Biochemist: The site on this NirD/YgiW/YdeI family stress tolerance protein from Campylobacter concisus mixes lysines and acidic residues with hydrophobic side chains, largely on β-strands. How does an antibody Fv satisfy the charges while covering the nonpolar surface?

The target is: MSVKEALKLNDDAKVMLEGKIKSHIKSDKYEFVDKNGDVIVVEIDNNKWGNVTANEDTLLRIRGEVDKELTKTKIDVDNIEVVK

The starting Fv is: VH: QVQLPESGPRLVKPSETLSLTCSVSGESITNSYGYLTWIRQHPGKGLEWIGNILYFGSADYSPSLKTRLTISIDTSKNQFYLRLNSATAADTAVYYCARNTYTFLPGLPRFVGLHVWGQGTTVTVSS VL: DIVMTQSPLSLPVTPGEPASISCRSSQSLLDSSGDTDLDWYLQKPGQSPQLLIYLTSIRLSGVPDRFSGSGSGTYFTLKISRVEAEDVGVYYCMQDYDDSDTFGQGTKVEIK

Structure prediction before any mutation:
């Protein structure tokens, strides 16, 4: 699904997104950009990376849950893999 | 050269809304990486972080202010805004907007400290 | 909330002598990426704050090398190896660890 679609979902909704990491915000938080150019914050704990390493060109598939707060929506990432 | 002038009414009556604008010049807020941040400083006191916003609308607020606080952004005007409802004399302060810098390690930009600051604008809340 | 406590709050100095300011956080600032999220700012009289040090020890480009930062976990130090007259002002630490940031109370450095 797209970032725009994920932003409309309720808290705890399960999602799968494809896109690239644009930047490292702080700690385990990153800017994730889909093919449409839409952006969402993703939270990826170090143990969720597994063997994946990424730069700004790496196409990733992430699976997780929407974490919706009054001022922000992010994805709590459970699984991450490189898309060829 | 990036500049961040703050603007808005300098006198606000108690119970009314304190509203400020930060105008970003010298770069587009969508072309840079980082937070756009509001900070204030009460007379004779230290710095207090108010909150920040990313250009795509994701915001974080100080817990002590969050029930009265809205930070918003208009990327087409290259501006972001502070709105603090139900103002009291305790909101009298110099208000700054600021922007982080970033590093490129390892291979991704990482947001780091607040490098660019506005000159500050004094807001007085008084009847 | 992470509470940041600075010491001393007032620091009279003699030019040419070293100075040291400490900052203690109520919890560890070591993030999951291995960085320690502590910044140092200087506010000179009548000016906006300016960034000196980020991620505990990294000097911003253009900041003189007489400034150095160090620390780990919950305890951090800013050192000025040889104080100059232009170094007067109020120094703040700031944690950038969680979603809401906090400043220390400030340390006023002035010539005695």
């Amino acid at each position: 699904m797209s970032v725009k679609e994920a932003l409309k979902l309720n808290d705890d909704a399960k999602v799968m997104l494809e896109g690239k990491i644009k930047s490292h915000i702080k700690s385990d938080k990153y800017e994730f950009v889909d093919k449409n150019g839409d952006v969402i914050v993703v939270e990826i704990d170090n143990n969720k990376w597994g063997n994946v390493t990424a730069n700004e060109d790496t196409l990733l598939r992430i699976r997780g849950e929407v974490d919706k707060e009054l001022t922000k929506t992010k994805i709590d990432v459970d699984n991450i893999e490189v898309v060829k | 050269q990036v500049q961040l002038p703050e603007s808005g009414p300098r006198l606000v009556k108690p119970s009314e809304t304190l509203s400020l604008t930060c105008s970003v010049s010298g770069e587009s807020i969508t072309n840079s990486y980082g937070y756009l941040t509001w900070i204030r400083q009460h007379p004779g006191k230290g710095l207090e972080w108010i909150g920040n916003i990313l250009y795509f609308g994701s915001a974080d607020y100080s817990p002590s202010l969050k029930t009265r606080l809205t930070i918003s952004i208009d990327t087409s005007k290259n501006q972001f805004y502070l709105r603090l409802n139900s103002a009291t004399a305790a909101d009298t302060a110099v208000y700054y907007c600021a922007r982080n810098t970033y590093t490129f390690l390892p291979g991704l930009p990482r947001f780091v400290g607040l490098h660019v600051w506005g000159q500050g604008t004094t807001v007085t809340v008084s009847s | 909330d992470i509470v940041m406590t600075q010491s001393p709050l007032s620091l009279p100095v003699t030019p040419g002598e070293p100075a040291s300011i400490s900052c203690r956080s109520s919890q560890s600032l070591l993030d999951s990426s291995g960085d320690t999220d502590l910044d140092w700012y200087l506010q000179k009289p009548g000016q906006s704050p300016q960034l000196l040090i980020y991620l505990t020890s990294i000097r911003l480009s253009g900041v003189p090398d007489r400034f150095s930062g160090s620390g780990s976990g919950t305890y951090f130090t800013l050192k000025i190896s040889r104080v100059e007259a232009e170094d007067v002002g109020v120094y703040y630490c700031m944690q950038d660890y969680d979603d809401s940031d906090t400043f220390g109370q400030g340390t006023k450095v002035e010539i005695k």

Structural biologist: All structures and outcomes here are computed from modelled interfaces, and none is measured. Numbering is sequential along each chain. H: and L: mark the antibody's heavy and light chains, and unprefixed residues belong to the target.

Biochemist: What does the first trial, H:phenylalanine 111 to lysine in CDR-H3, do?

Structural biologist: It ranks far lower than the parent sequence, which stays. H:Phe111 rests against Ser23 and Ile25 and forms a backbone hydrogen bond with His24. The variant cannot be placed reliably, perhaps because a charge suits that nonpolar contact poorly.

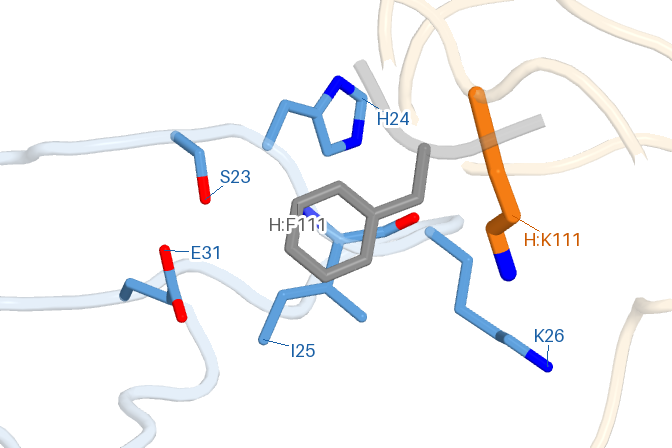
H:phenylalanine 111 to lysine, overlaid on the parent pose near Ser23, His24 and Ile25, with the old side chain gray, the new one orange and target residues blue. Here and below, any dashes link polar atoms that lie close in one sampled model; a bond that most other predictions lack is treated as absent in the text.

Biochemist: And H:leucine 108 to histidine, in the same loop?

Structural biologist: The predicted effect is strongly negative, so we keep the leucine, which lies against Ile21, Asn55 and Glu56. No dependable pose emerges with histidine. Its polar ring may be costly to bury beside Ile21.

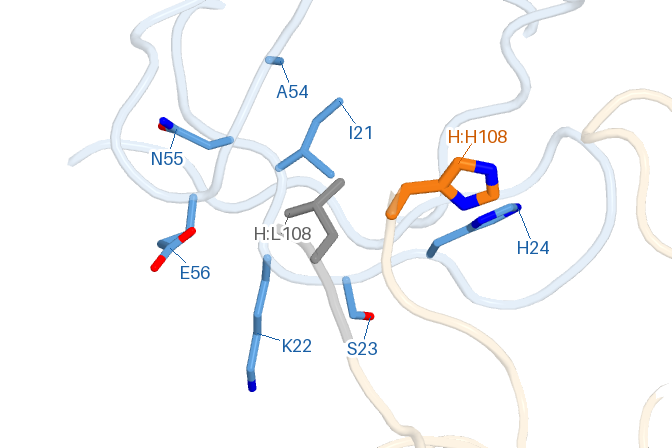
H:leucine 108 to histidine, overlaid on the parent pose near Ile21, Asn55 and Glu56.

Biochemist: What about H:phenylalanine 56 to tyrosine with H:aspartate 60 to glutamate, in CDR-H2?

Structural biologist: The pair scores about level, and neither is kept. H:Phe56 covers Glu31, Val39, Ile40 and Val41; tyrosine gives up Ile40 but hydrogen bonds to Glu31. H:Glu60 preserves the salt bridge to Lys72. CDR-H3 also picks up contacts, without net benefit.

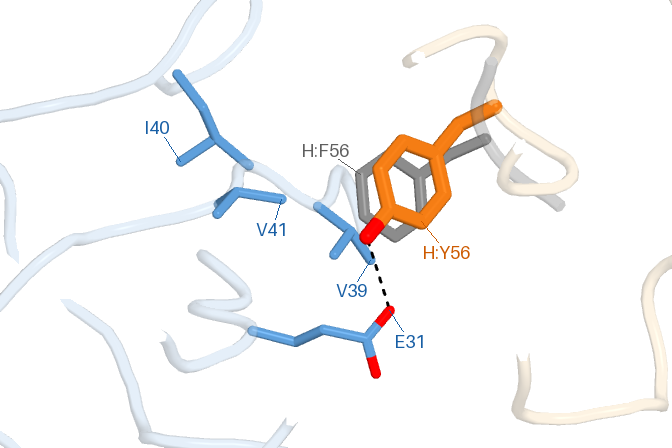
H:phenylalanine 56 to tyrosine, beside Glu31, Val39, Ile40 and Val41.

Biochemist: Suppose we combine H:leucine 108 to threonine with L:aspartate 101 to glutamine.

Structural biologist: That is expected to be a much weaker binder, and it is dropped. Its pose is uncertain. Threonine offers Ile21 less nonpolar surface, and neutral glutamine cannot reproduce the salt bridge from L:Asp101 to Lys26. Either could be responsible.

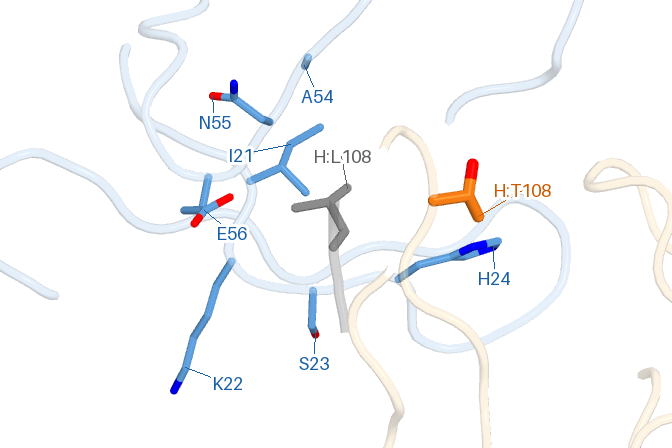
H:leucine 108 to threonine, overlaid on the parent pose near Ile21, Asn55 and Glu56.

Biochemist: How does H:leucine 54 to valine fare in CDR-H2?

Structural biologist: It scores far below the parent sequence and is discarded. The leucine only grazes Ile25 and Val41, yet the variant has no trustworthy pose. Such slight contacts don't explain this; leucine may help shape the loop.

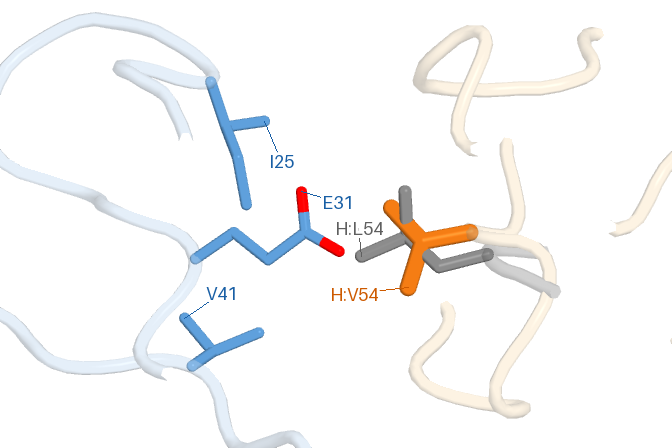
H:leucine 54 to valine, near Ile25, Glu31 and Val41.

Biochemist: Next come H:threonine 30 to alanine in CDR-H1 and L:aspartate 37 to glutamate in CDR-L1.

Structural biologist: The modelled interface improves, and both enter the parent sequence. Alanine gives up a faint contact with Lys22. L:Asp37 has no consistent partner, whereas the longer glutamate just reaches Lys26 and Ser27. Bringing an acid nearer that lysine may help, but the contacts are slight and neither substitution is isolated.

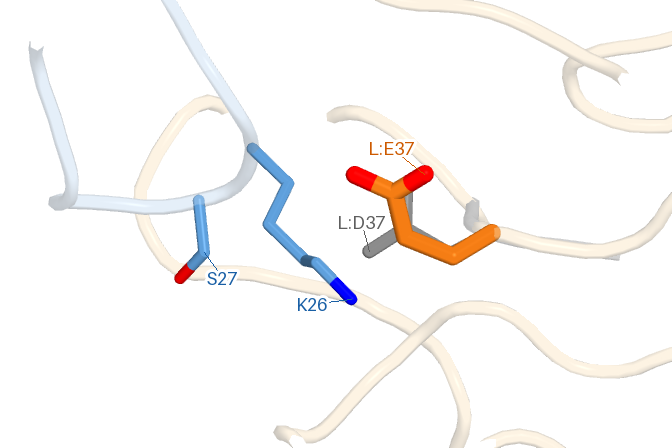
L:aspartate 37 to glutamate, beside Lys26 and Ser27.

Biochemist: What happens with H:phenylalanine 56 to leucine and L:aspartate 31 to glycine?

Structural biologist: The predicted effect is negative, so neither stays. Leucine holds Glu31 and Val39 but loses Ile40 and Val41, while glycine removes a hydrogen bond to the Ser27 backbone. Despite some new contacts elsewhere, the H:Tyr55 bond to Lys22 and the backbone pairing of H:Ala59 with Thr71 also go. The blame cannot be divided.

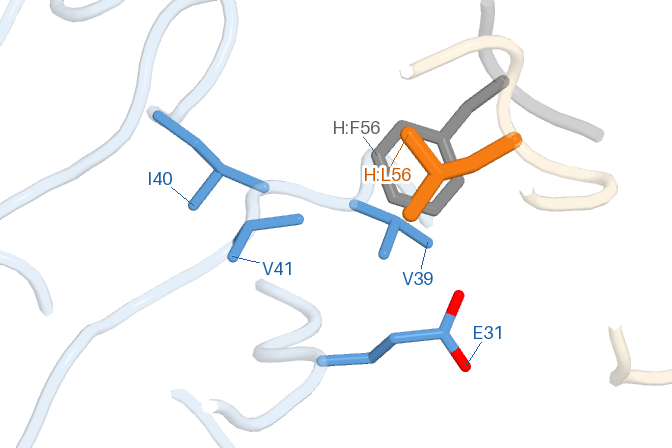
H:phenylalanine 56 to leucine, against Glu31, Val39, Ile40 and Val41.

Biochemist: And H:phenylalanine 56 to isoleucine, alone?

Structural biologist: It ranks lower, and phenylalanine remains. Of the ring's partners, isoleucine retains only Val39, and H:Ala59 again loses its backbone pairing with Thr71. Taken with tyrosine and leucine, this suggests that a broad aromatic face spans the patch better than a branched aliphatic chain.

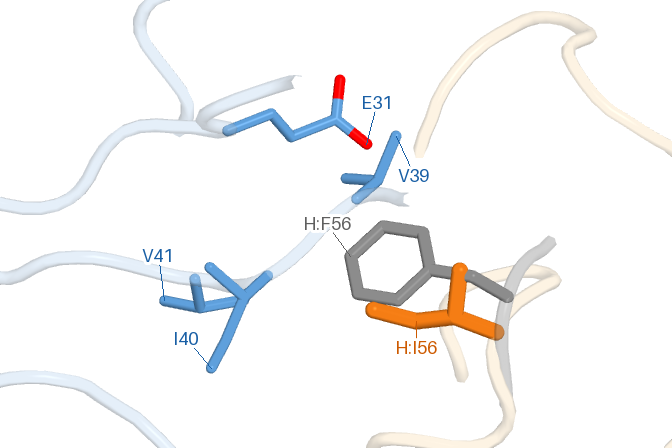
H:phenylalanine 56 to isoleucine, against Glu31, Val39, Ile40 and Val41.

Biochemist: What does L:serine 33 to lysine do in CDR-L1?

Structural biologist: This variant is expected to be a stronger binder and becomes the parent sequence. Serine merely brushes His24 and Ser27, while lysine lies against His24 and Tyr30, and L:Tyr97 gains contact with Ser27. The larger side chain plausibly fills space beside those rings.

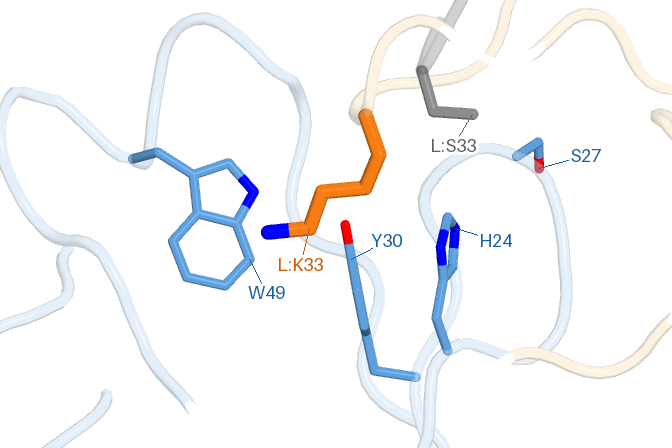
L:serine 33 to lysine, near His24, Ser27, Tyr30 and Trp49.

Biochemist: How about L:aspartate 96 to threonine in CDR-L3?

Structural biologist: The ranking hardly moves, and aspartate stays. Its salt bridge with Lys26 gives way to a hydrogen bond involving the backbone. Nearby acids such as L:Asp101 may be enough to balance that lysine.

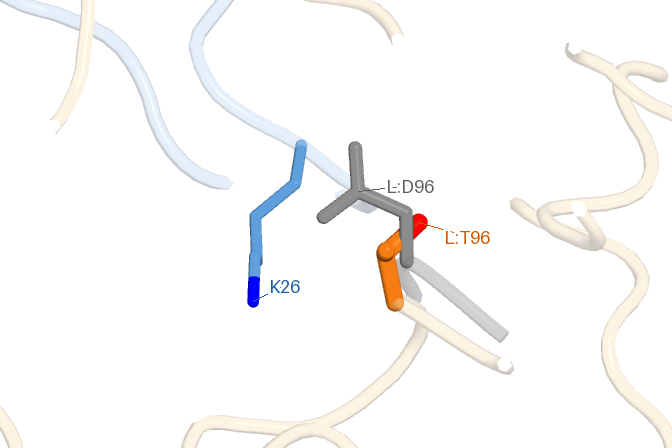
L:aspartate 96 to threonine, beside Lys26.

Biochemist: Take H:glycine 57 to arginine with H:tyrosine 61 to glycine.

Structural biologist: The modelled interface deteriorates sharply, and both are rejected. In the parent sequence, H:Gly57 skims Thr71 and H:Tyr61 leans on it; the variant has no reliable placement. Arginine might strain a loop that needs glycine's flexibility, or losing the ring might remove support.

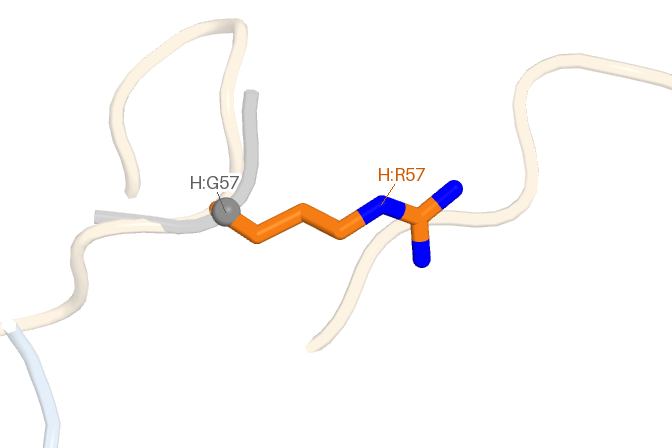
H:glycine 57 to arginine, overlaid on the parent pose, with no target residue close enough to draw.

Biochemist: What of H:phenylalanine 104 to arginine with H:phenylalanine 111 to valine, both in CDR-H3?

Structural biologist: Together they score above the parent sequence and are carried forward. H:Phe104 has no regular target contact, but arginine forms a salt bridge with Glu56. Valine loses Ser23 yet keeps Ile25 and the backbone bond to His24, so this position can apparently take a smaller nonpolar residue. H:Asn31 and H:Ser32 gain hydrogen bonds to Lys22, H:Tyr55 switches from Lys22 to Glu31, and H:Leu108 leaves Glu56. The salt bridge is an appealing explanation, but credit belongs to the pair.

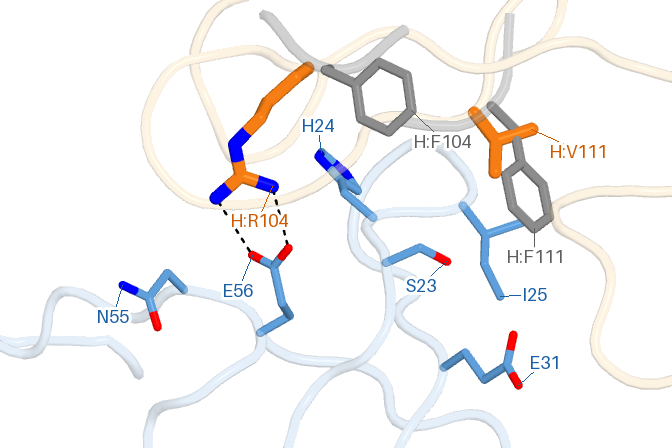
H:phenylalanine 111 to valine and H:phenylalanine 104 to arginine, with Ser23, His24, Ile25 and Glu56.

Biochemist: And H:proline 109 to isoleucine with L:threonine 56 to glycine, the latter in CDR-L2?

Structural biologist: The predicted effect is neutral, so neither is adopted. Isoleucine trades proline's contact with Glu56 for Ser23 and preserves the backbone bond to His24, which may matter more than the side chain. Neither residue at L:56 engages the target consistently, and L:Ser32 shifts from Ser27 and Asp28 toward Asn46.

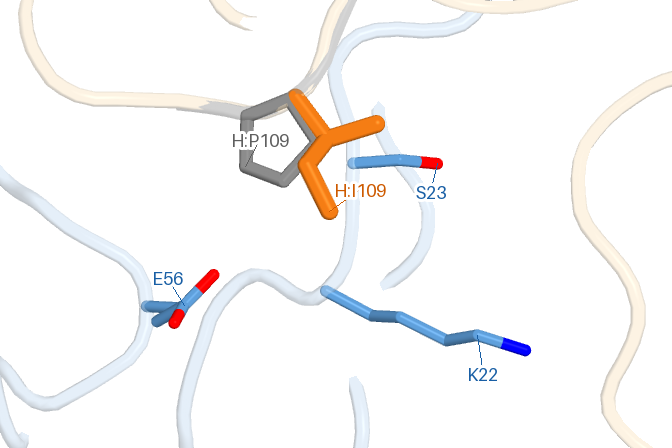
H:proline 109 to isoleucine, near Lys22, Ser23 and Glu56.

Biochemist: What follows from H:glycine 107 to serine with L:aspartate 98 to histidine?

Structural biologist: They rank about equal with the parent sequence, which stands. Serine, like glycine, only brushes Ala54, Asn55 and Glu56, though H:Leu108 loses touch with Ala54. Position L:98 keeps its backbone hydrogen bond to Lys26, which probably explains why the side chain can vary.

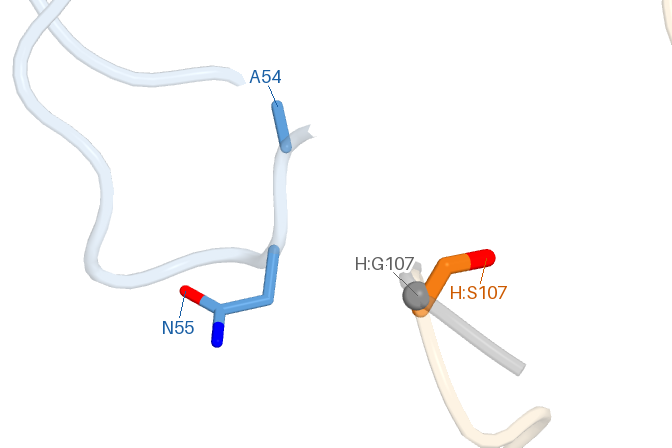
H:glycine 107 to serine, beside Ala54 and Asn55.

Biochemist: How does H:leucine 108 to phenylalanine compare?

Structural biologist: It scores about the same, and leucine is retained. By now leucine contacts Ile21, Tyr30, Ala54 and Asn55; the ring adds Ser23, Trp49 and Glu56 to no advantage. Set beside histidine and threonine, this suggests that a sizeable hydrophobic side chain is what counts.

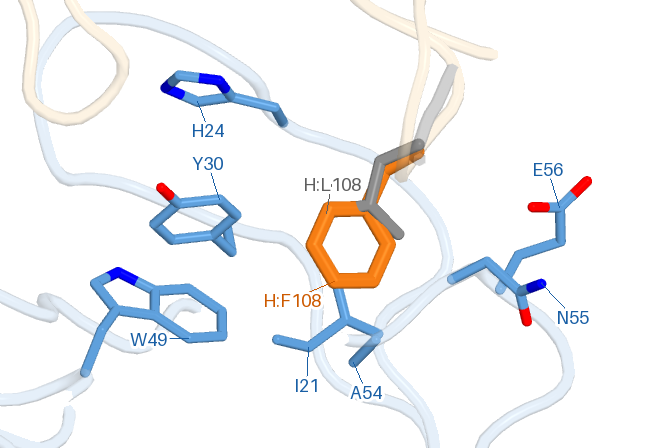
H:leucine 108 to phenylalanine, among Ile21, Tyr30, Trp49, Ala54, Asn55 and Glu56.

Biochemist: And L:lysine 33 to isoleucine?

Structural biologist: The modelled interface is neither better nor worse, so lysine stays. It currently touches His24, Tyr30 and Trp49, while isoleucine reaches only His24. I infer that lysine's advantage over serine comes more from bulk against His24 than from charge or reach.

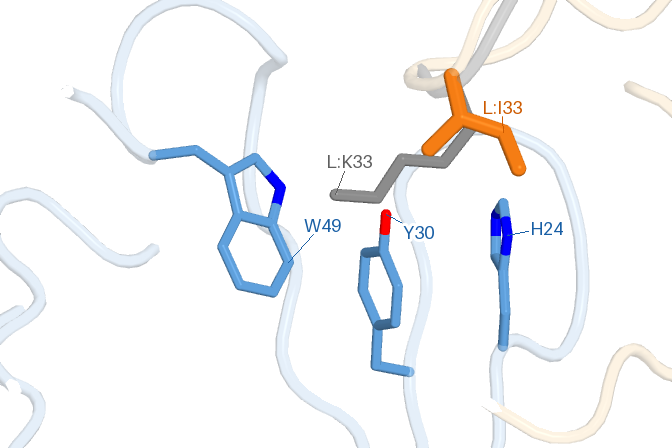
L:lysine 33 to isoleucine, near His24, Tyr30 and Trp49.

Biochemist: What about H:serine 32 to glutamate with H:arginine 110 to histidine?

Structural biologist: The pair ranks lower and is set aside. Despite its complementary charge, glutamate only grazes Lys22, losing the hydrogen bond made at H:Ser32. Histidine holds His24 but lacks arginine's bond to the Ile25 backbone. H:Tyr55 regains Lys22, while H:Ala59 loses its backbone pairing with Thr71. Either substitution could carry the cost.

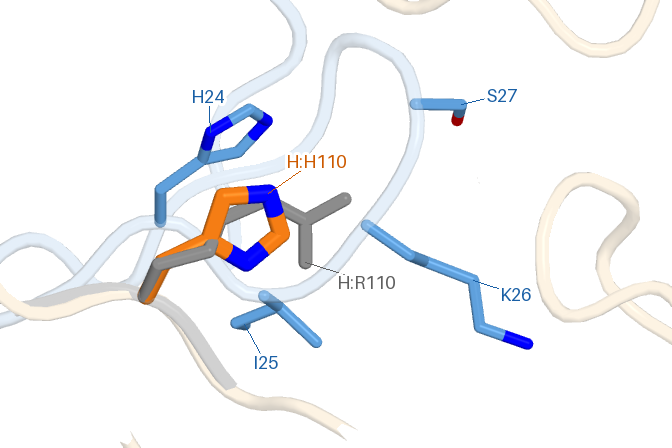
H:arginine 110 to histidine, beside His24, Ile25, Lys26 and Ser27.

Biochemist: Which design comes out best overall?

Structural biologist: The one carrying H:threonine 30 to alanine, H:phenylalanine 104 to arginine, H:phenylalanine 111 to valine, L:serine 33 to lysine and L:aspartate 37 to glutamate. It ranks far higher than the start, with a confidently modelled interface.

Its sequence is: VH: QVQLPESGPRLVKPSETLSLTCSVSGESIANSYGYLTWIRQHPGKGLEWIGNILYFGSADYSPSLKTRLTISIDTSKNQFYLRLNSATAADTAVYYCARNTYTRLPGLPRVVGLHVWGQGTTVTVSS VL: DIVMTQSPLSLPVTPGEPASISCRSSQSLLDSKGDTELDWYLQKPGQSPQLLIYLTSIRLSGVPDRFSGSGSGTYFTLKISRVEAEDVGVYYCMQDYDDSDTFGQGTKVEIK

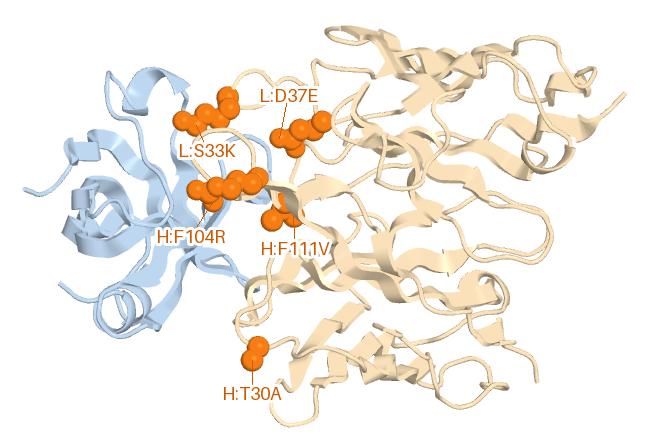
The whole final complex, with the target pale blue, the binder pale orange and side chains that differ from the start as orange spheres.

Biochemist: So what does this target want from a binder?

Structural biologist: The predictions favor backbone pairing with His24 through H:109 and H:111, and with Thr71 through H:59, surrounded by nonpolar packing. That means an aromatic ring at H:56 over Val39 and Val41, leucine or phenylalanine at H:108 against Ile21, a nonpolar residue at H:111 on Ile25, and something bulkier than serine at L:33 against His24.

The favored design also matches charges: L:Glu37, L:Asp96 and L:Asp101 around Lys26, L:Asp99 at Lys29 and Lys72, an acid at H:60 for Lys72, and H:Arg104 at Glu56. Not all seem essential, since L:96 tolerates threonine.

The predictions argue against lysine at H:111, histidine at H:108, isoleucine at H:56 and valine at H:54. With less certainty, because they change only in pairs, H:Ser32, H:Gly57, H:Tyr61, H:Arg110, L:Asp31 and L:Asp101 are best left alone. Extra contacts by themselves do not guarantee stronger predicted binding.